# Tuning a nanobody against a bacterial MaoC-like protein

The starting design is a nanobody modelled against the strands of a bacterial MaoC-like domain-containing protein, with its framework and CDR2 reaching a neighbouring helix.

Target sequence: MNIYKFEELSVGLKKSFEIKITETMMSDFCKLSSDINPLHTSEDYAKQAGFQSRVVYGQLVASFYSTLVGVHLPGKYAILQGIDTKFNKPVFVGDTLCIEGEISFKHDNFKLIEIKAKIRNQEKKKVSGAKITVGLLG

Starting nanobody: QVQLQESGGGLVQAGGSLRLSCAVSGIAASSANVYWYRQAPGKQRELVAIILSTGILKYADSAKGRFTISRDNTKNTVYLQMDNLKPEDTAVYYCNARKFYDEYWGQGTQVTVSS

Computed backbone of the complex, before any changes:
Amino acid sequence: MNIYKFEELSVGLKKSFEIKITETMMSDFCKLSSDINPLHTSEDYAKQAGFQSRVVYGQLVASFYSTLVGVHLPGKYAILQGIDTKFNKPVFVGDTLCIEGEISFKHDNFKLIEIKAKIRNQEKKKVSGAKITVGLLG
Amino acid sequence: QVQLQESGGGLVQAGGSLRLSCAVSGIAASSANVYWYRQAPGKQRELVAIILSTGILKYADSAKGRFTISRDNTKNTVYLQMDNLKPEDTAVYYCNARKFYDEYWGQGTQVTVSS
């Protein structure tokens, strides 16, 4: 877990991490969210709809923006104040995602940063992007 | 096309009040972080107030207690209420919206505070 104080942050600072999407994550997110839509739960249904396999929840993929902010950039002192997210490509179980964030904006007087974030799969194709607004405690 | 149109500026005596409007078209104002900036002649542009898409409000020290930012979603408009105006508040006021990777600016509205 990183522990950046506000004064240690600068525009252009980048952090990234990787995560592999597992069957357990799918089942846990289904239980947590109550989202039983067959696109996420039925192989047959997803394949009939033209997808390679069951489609991973967009919100499960986006949950890693919380990890980006709360663990990596800025880490401990982060308070997530807003997120604007788009999904560009489907994600499947077994995909390895690289989540990268870069500080694109910093307001010293407001203890506020904005992070331009993206998620790419193992083929380096962008599956999601976000603009994240983060306030800092302390 | 996304457009921001400021209005409500003008000439006012010190101690007076103005309400600036930023009319937003092409996106919901609530889907963006909206900023009020001002720029006095010969000075750098400065941020005075913020309303985040989540509704969180933030103010510069020079604006606290005198300025209020708000949003009316039915009119798709962001306001800056400016009370107890001082000559040093004289500037062009700009509305700025940031949504996802995009940034939009209005053309500005002049505020002139006479002593």

Numbering runs sequentially along each chain and follows no antibody scheme. Every structure and binding verdict here comes from computation, not experiment.

In CDR1, binder N33 and Y35 hydrogen-bond to target T133 and E114, respectively. Binder L47, I50 and K58 gather around target F110 on the helix, while binder T54, I56 and K58 engage target Q81. In CDR3, R98 lies against target F105 and E114, F100 bonds through its backbone to target D84, and Y101 rests on target K116 while bonding to the backbone of A117.

## 1. S31I/Y101M

The double substitution S31I/Y101M is predicted to be damaging. In the parent, S31 only grazes target D84, whereas Y101 makes a hydrogen bond to target A117 that methionine is poorly equipped to replace. That is a plausible cost, but the variant cannot be placed reliably and the two effects cannot be separated.

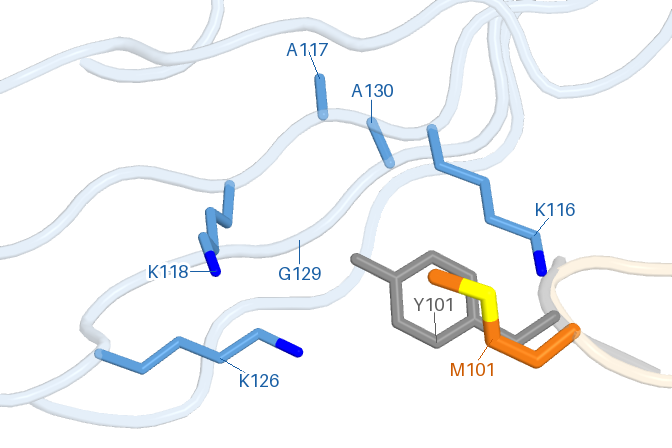
Y101M near target K116, A117 and A130, with the old side chain gray, the new one orange and target residues blue. The close-ups each come from a single predicted structure, whose polar contacts are dashed; the discussion ignores those that don't recur across predictions.

## 2. Y35K

Y35K underperforms the starting design in silico. Lysine might seem a natural partner for target E114, which accepts the tyrosine's hydrogen bond, yet no convincing complex emerges. With target F105 and H107 nearby, the site may prefer a ring to a flexible, charged chain.

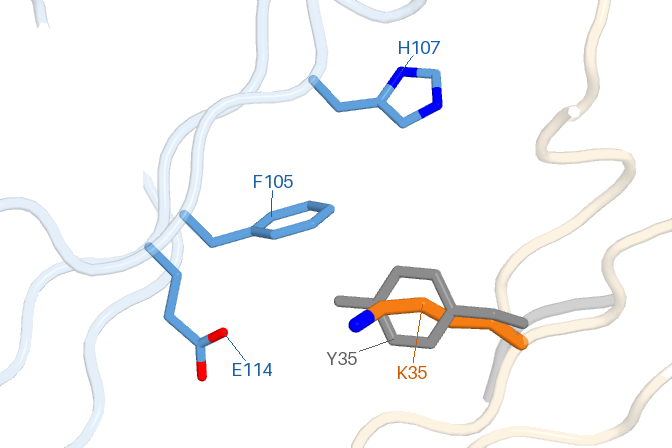
Y35K beside target F105, H107 and E114.

## 3. R98W/Y101E

R98W/Y101E is expected to be a weaker binder than the parent. It removes both a positive charge beside target E114 and the ring covering target K116. Glutamate could in principle pair with that lysine, but the modelled arrangement is too uncertain to show this or to apportion blame.

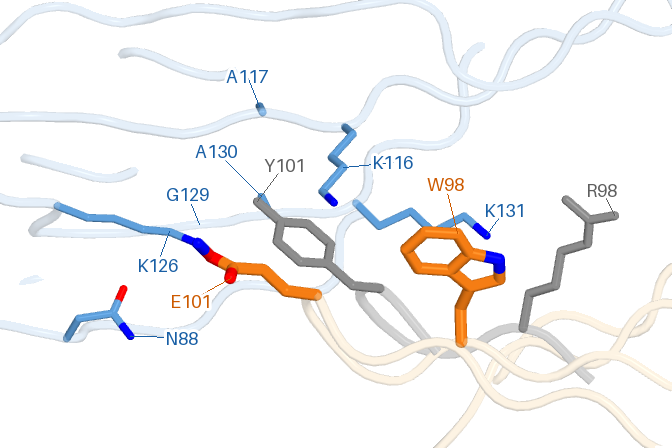
R98W/Y101E with target K116, A117, A130 and K131.

## 4. N33S/K99L

Together, N33S/K99L is predicted to be deleterious. Serine may be too short to keep the hydrogen bond to target T133, and leucine removes a positive charge on the fringe of target D84. Either could matter, as the variant finds no well-defined placement.

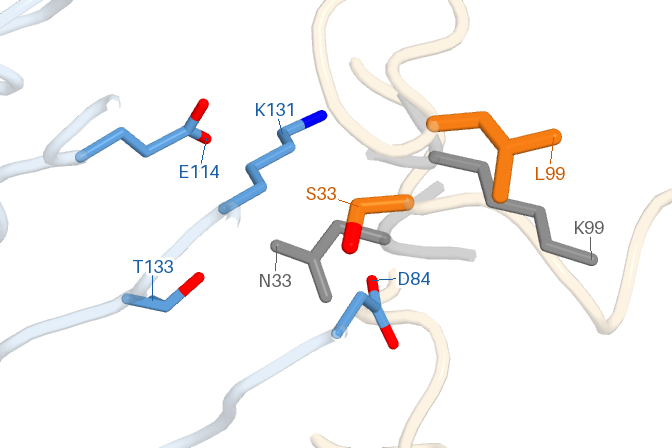
N33S/K99L with target D84, E114, K131 and T133.

## 5. K99R

The conservative K99R also underperforms in silico. The parent's lysine only brushes target D84, and arginine keeps its charge, so the contacts do not explain why the variant lacks a dependable binding mode.

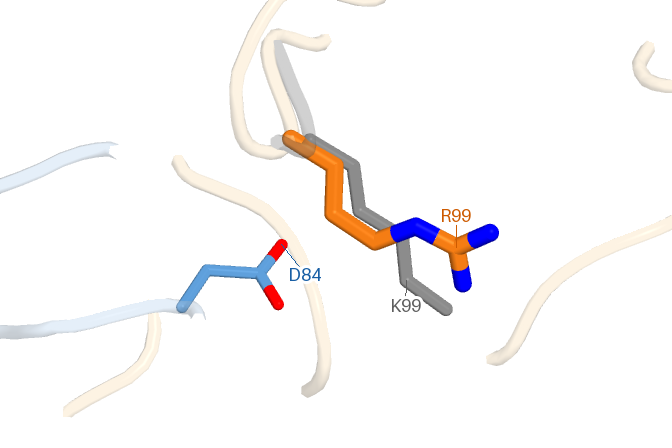
K99R laid onto the earlier design's pose, near target D84.

## 6. N33D

N33D is predicted to be advantageous and becomes the parent. Aspartate has nearly the shape of asparagine and keeps the hydrogen bond to target T133, while its charge adds a salt bridge to target K131. That pairing apparently outweighs repulsion from nearby target E114.

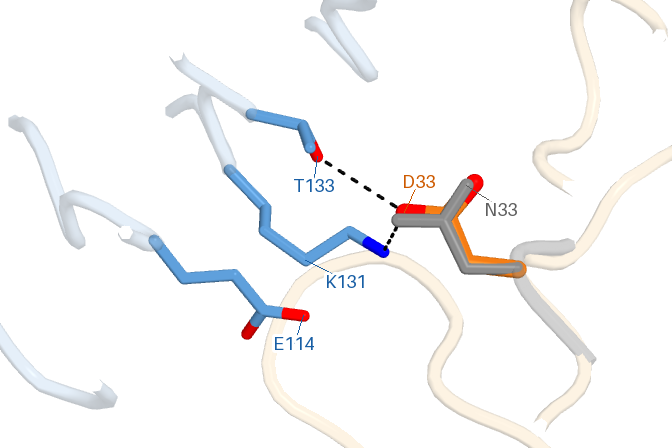
N33D among target E114, K131 and T133.

## 7. Y59F

Y59F is predicted to be neutral and is not kept. Either ring makes only glancing contact with target F110, so deleting the hydroxyl leaves this edge of the interface much as it was.

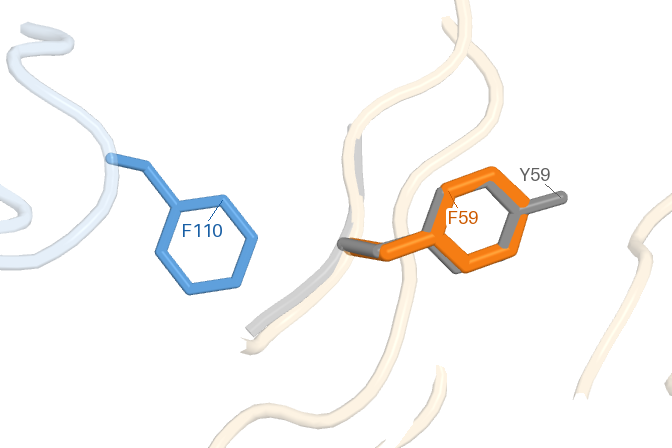
Y59F near target F110.

## 8. K99R/Y101Q

K99R/Y101Q is expected to be a far weaker binder than the parent. Glutamine gives up the ring that lies across target K116 and A130 and positions the bond to A117, while arginine alters a marginal contact with target D84 and K131. No credible complex results. K99R was already unfavorable in the starting design, so Y101Q cannot take all the blame.

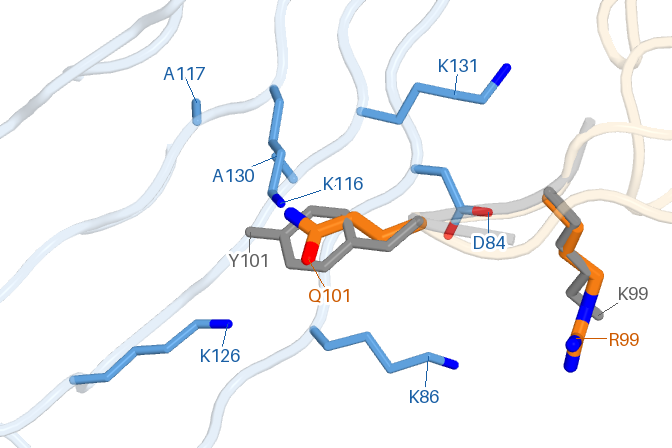
K99R/Y101Q with target D84, K116, A117, A130 and K131.

## 9. Y35F

Y35F is predicted to be tolerated, without gain, so the parent stands. The ring stays against target H107 but loses its hydrogen bond to target E114. This suggests that the hydroxyl contributes little overall.

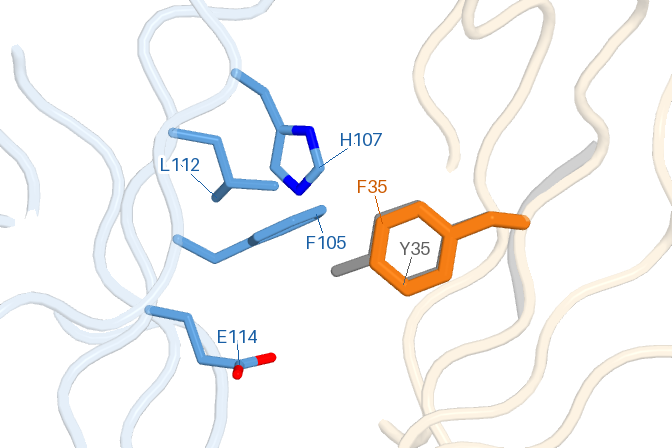
Y35F beside target F105, H107, L112 and E114.

## 10. R98F

R98F is predicted to be severely damaging. In this parent, R98 leans on target F105, forms a salt bridge with target E114 and bonds through its backbone to target K131. Phenylalanine cannot replace the charge, which may be why the model no longer settles on an orientation.

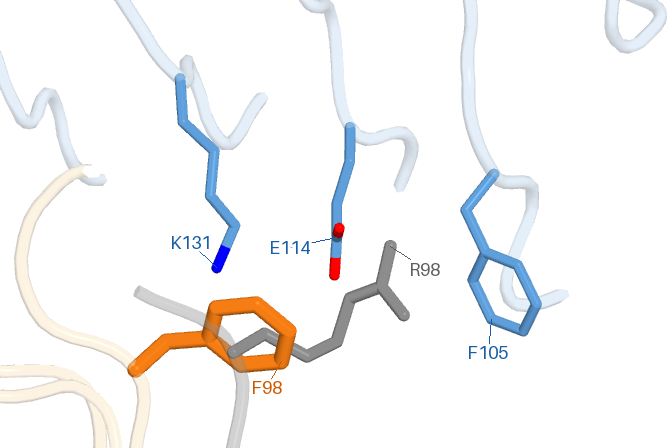
R98F with target F105, E114 and K131.

## 11. R98Y

R98Y likewise underperforms by a wide margin in silico. A hydroxyl could bond to target E114, but the complex is again poorly defined. The likely need is a positive charge, particularly with binder D33 sitting close to that same glutamate.

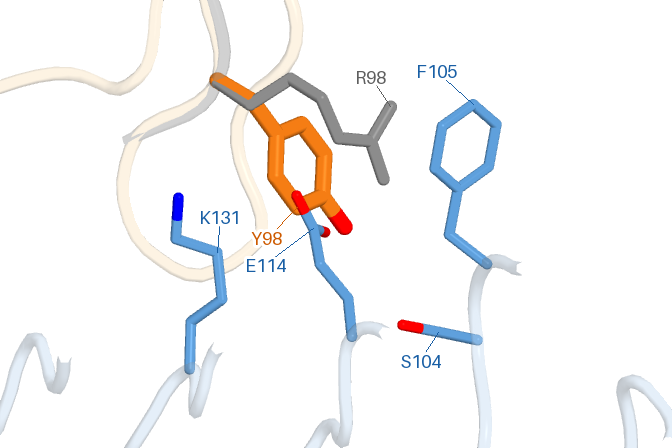
R98Y laid onto the earlier design's pose, near target F105, E114 and K131.

## 12. Y35F/E103Q

Y35F/E103Q is predicted to be beneficial, and both substitutions carry forward. F35 gives up the bond to target E114 and now rests against target F105 instead of H107. Binder residue 103 has no persistent target contact in either form. Since Y35F alone was neutral on the same parent, E103Q appears to contribute, perhaps through overall charge or loop shape.

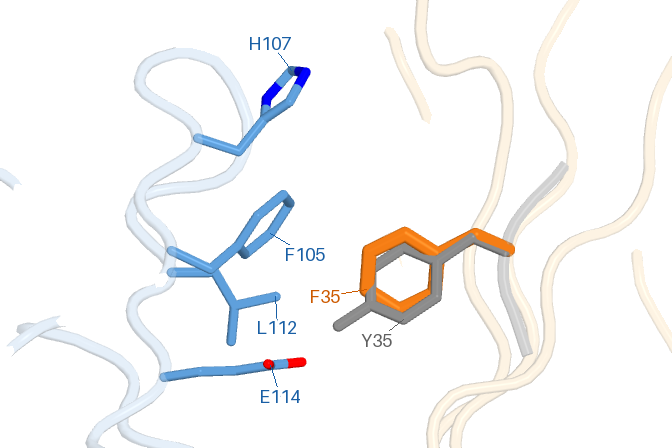
Y35F amid target F105, H107, L112 and E114.

## 13. Y59F

On the new parent, Y59F outperforms in silico and is retained. The ring still only skims target F110, so the contacts explain neither the gain nor why the same substitution was neutral earlier.

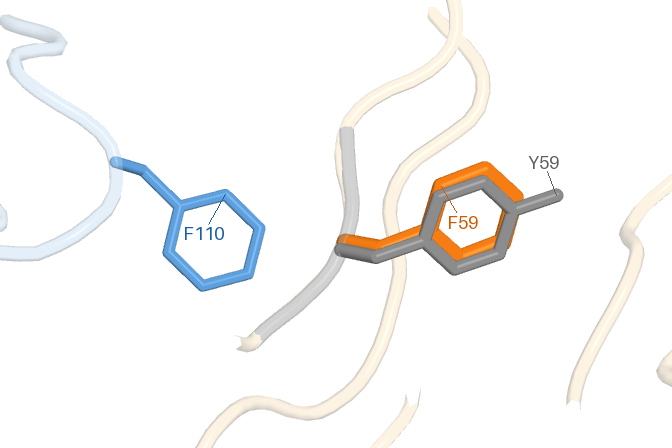
Y59F alongside target F110.

## 14. F35Y

The reversion F35Y is predicted to be deleterious. Tyrosine keeps contact with target F105 and regains the bond to target E114, but binder Y101 loses touch with target A130. Accommodating the hydroxyl in this background may disturb packing elsewhere; an extra hydrogen bond need not be a net gain.

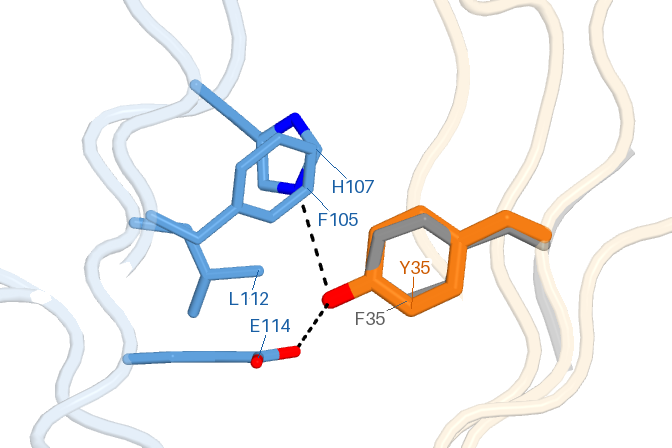
F35Y beside target F105, H107, L112 and E114.

## 15. I56N

With I56N, the nanobody is expected to be a weaker binder. Asparagine fails to hold the isoleucine's contact with target Q81. Binder T54 also loses its bond to the Q81 backbone, and binder L52 leaves target T133. A new bond from binder Y101 to target K126 does not compensate, suggesting that I56 helps seat CDR2 as a whole.

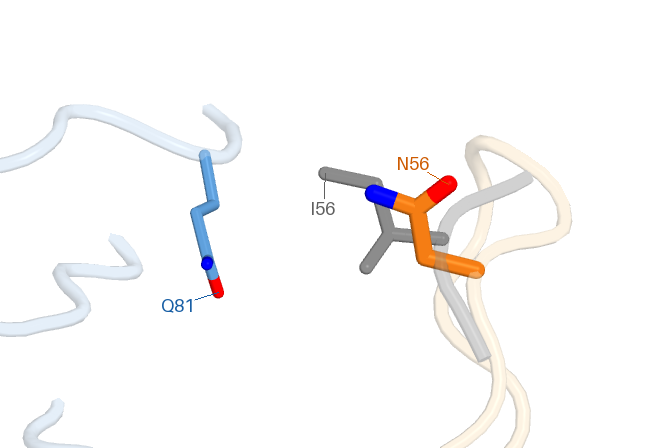
I56N next to target Q81.

## 16. I56V

I56V also underperforms the parent in silico. Valine remains hydrophobic and branched but, being a carbon shorter, scarcely reaches target Q81. Reach seems to matter here as well as nonpolar character.

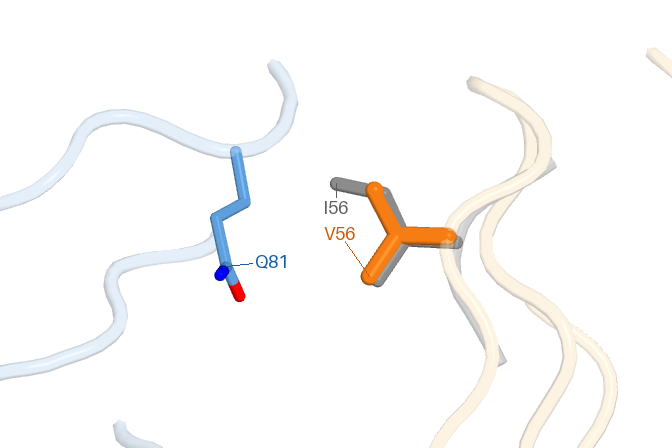
I56V next to target Q81.

## 17. S31K

S31K is predicted to be advantageous and joins the parent. Like serine, the lysine hardly contacts target D84, but binder K99 now settles against that aspartate and forms a salt bridge. The benefit therefore looks indirect, arriving through CDR3.

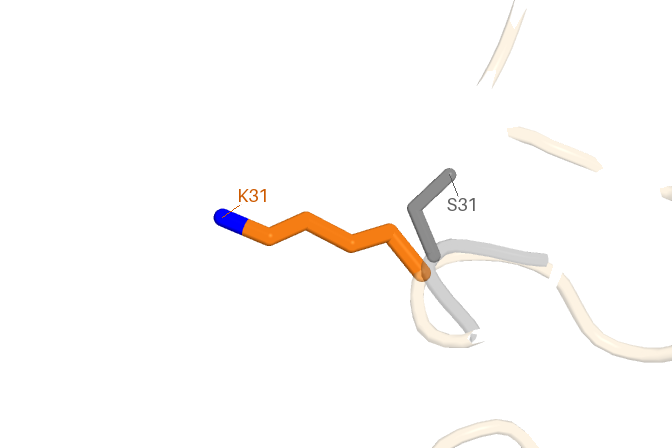
S31K, with no target residue close enough to be drawn.

## 18. D33N

Reverting with D33N is predicted to be damaging, so aspartate stays. The hydrogen bond to target T133 survives and the like-charge approach to target E114 disappears, but the salt bridge to target K131 goes, as does the packing of binder K99 against target D84. This reinforces the inference that the negative charge earns its place.

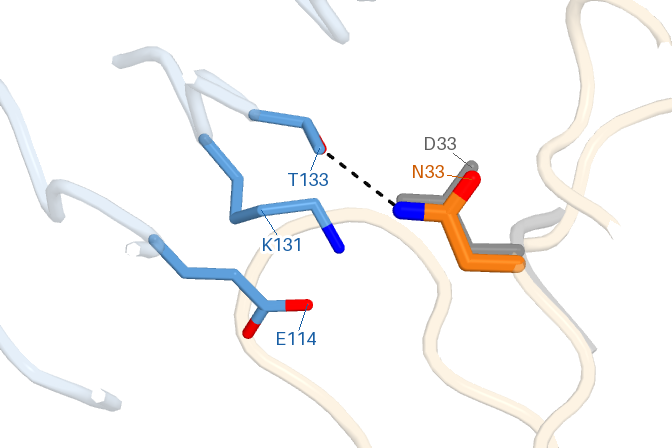
D33N among target E114, K131 and T133.

## The best design and what the target wants

The best design is variant 17, carrying S31K/N33D/F35 in CDR1 (the last from Y35F), together with Y59F and E103Q. It is expected to be a far stronger binder than the start, and its interface is modelled with confidence.

Final nanobody: QVQLQESGGGLVQAGGSLRLSCAVSGIAASKADVFWYRQAPGKQRELVAIILSTGILKFADSAKGRFTISRDNTKNTVYLQMDNLKPEDTAVYYCNARKFYDQYWGQGTQVTVSS

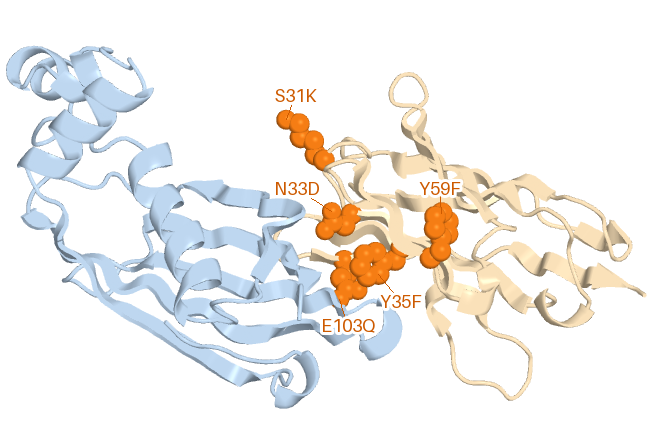
The final complex, with the target pale blue, the binder pale orange and side chains that differ from the start as orange spheres.

The predictions favor complementary charges across the target's strands: binder D33 for target K131, binder R98 for target E114, and binder K99 for target D84, apparently helped by lysine at binder position 31. Around these they favor close packing, with binder F35 against target F105 and binder I56 against target Q81. Binder F59 and Q103 are favored in this background without a clear structural explanation.

Binder F100 and Y101 cover the strands around target D84, K116 and A130, while binder L47, I50, K58 and A60 surround target F110. Of these, only Y101 is varied, and never alone, so the case for keeping them rests mainly on modelled contacts.

On the binder, the predictions disfavor an aromatic at 98, arginine at 99, lysine at 35, a shorter or polar residue at 56, and loss of the negative charge at 33.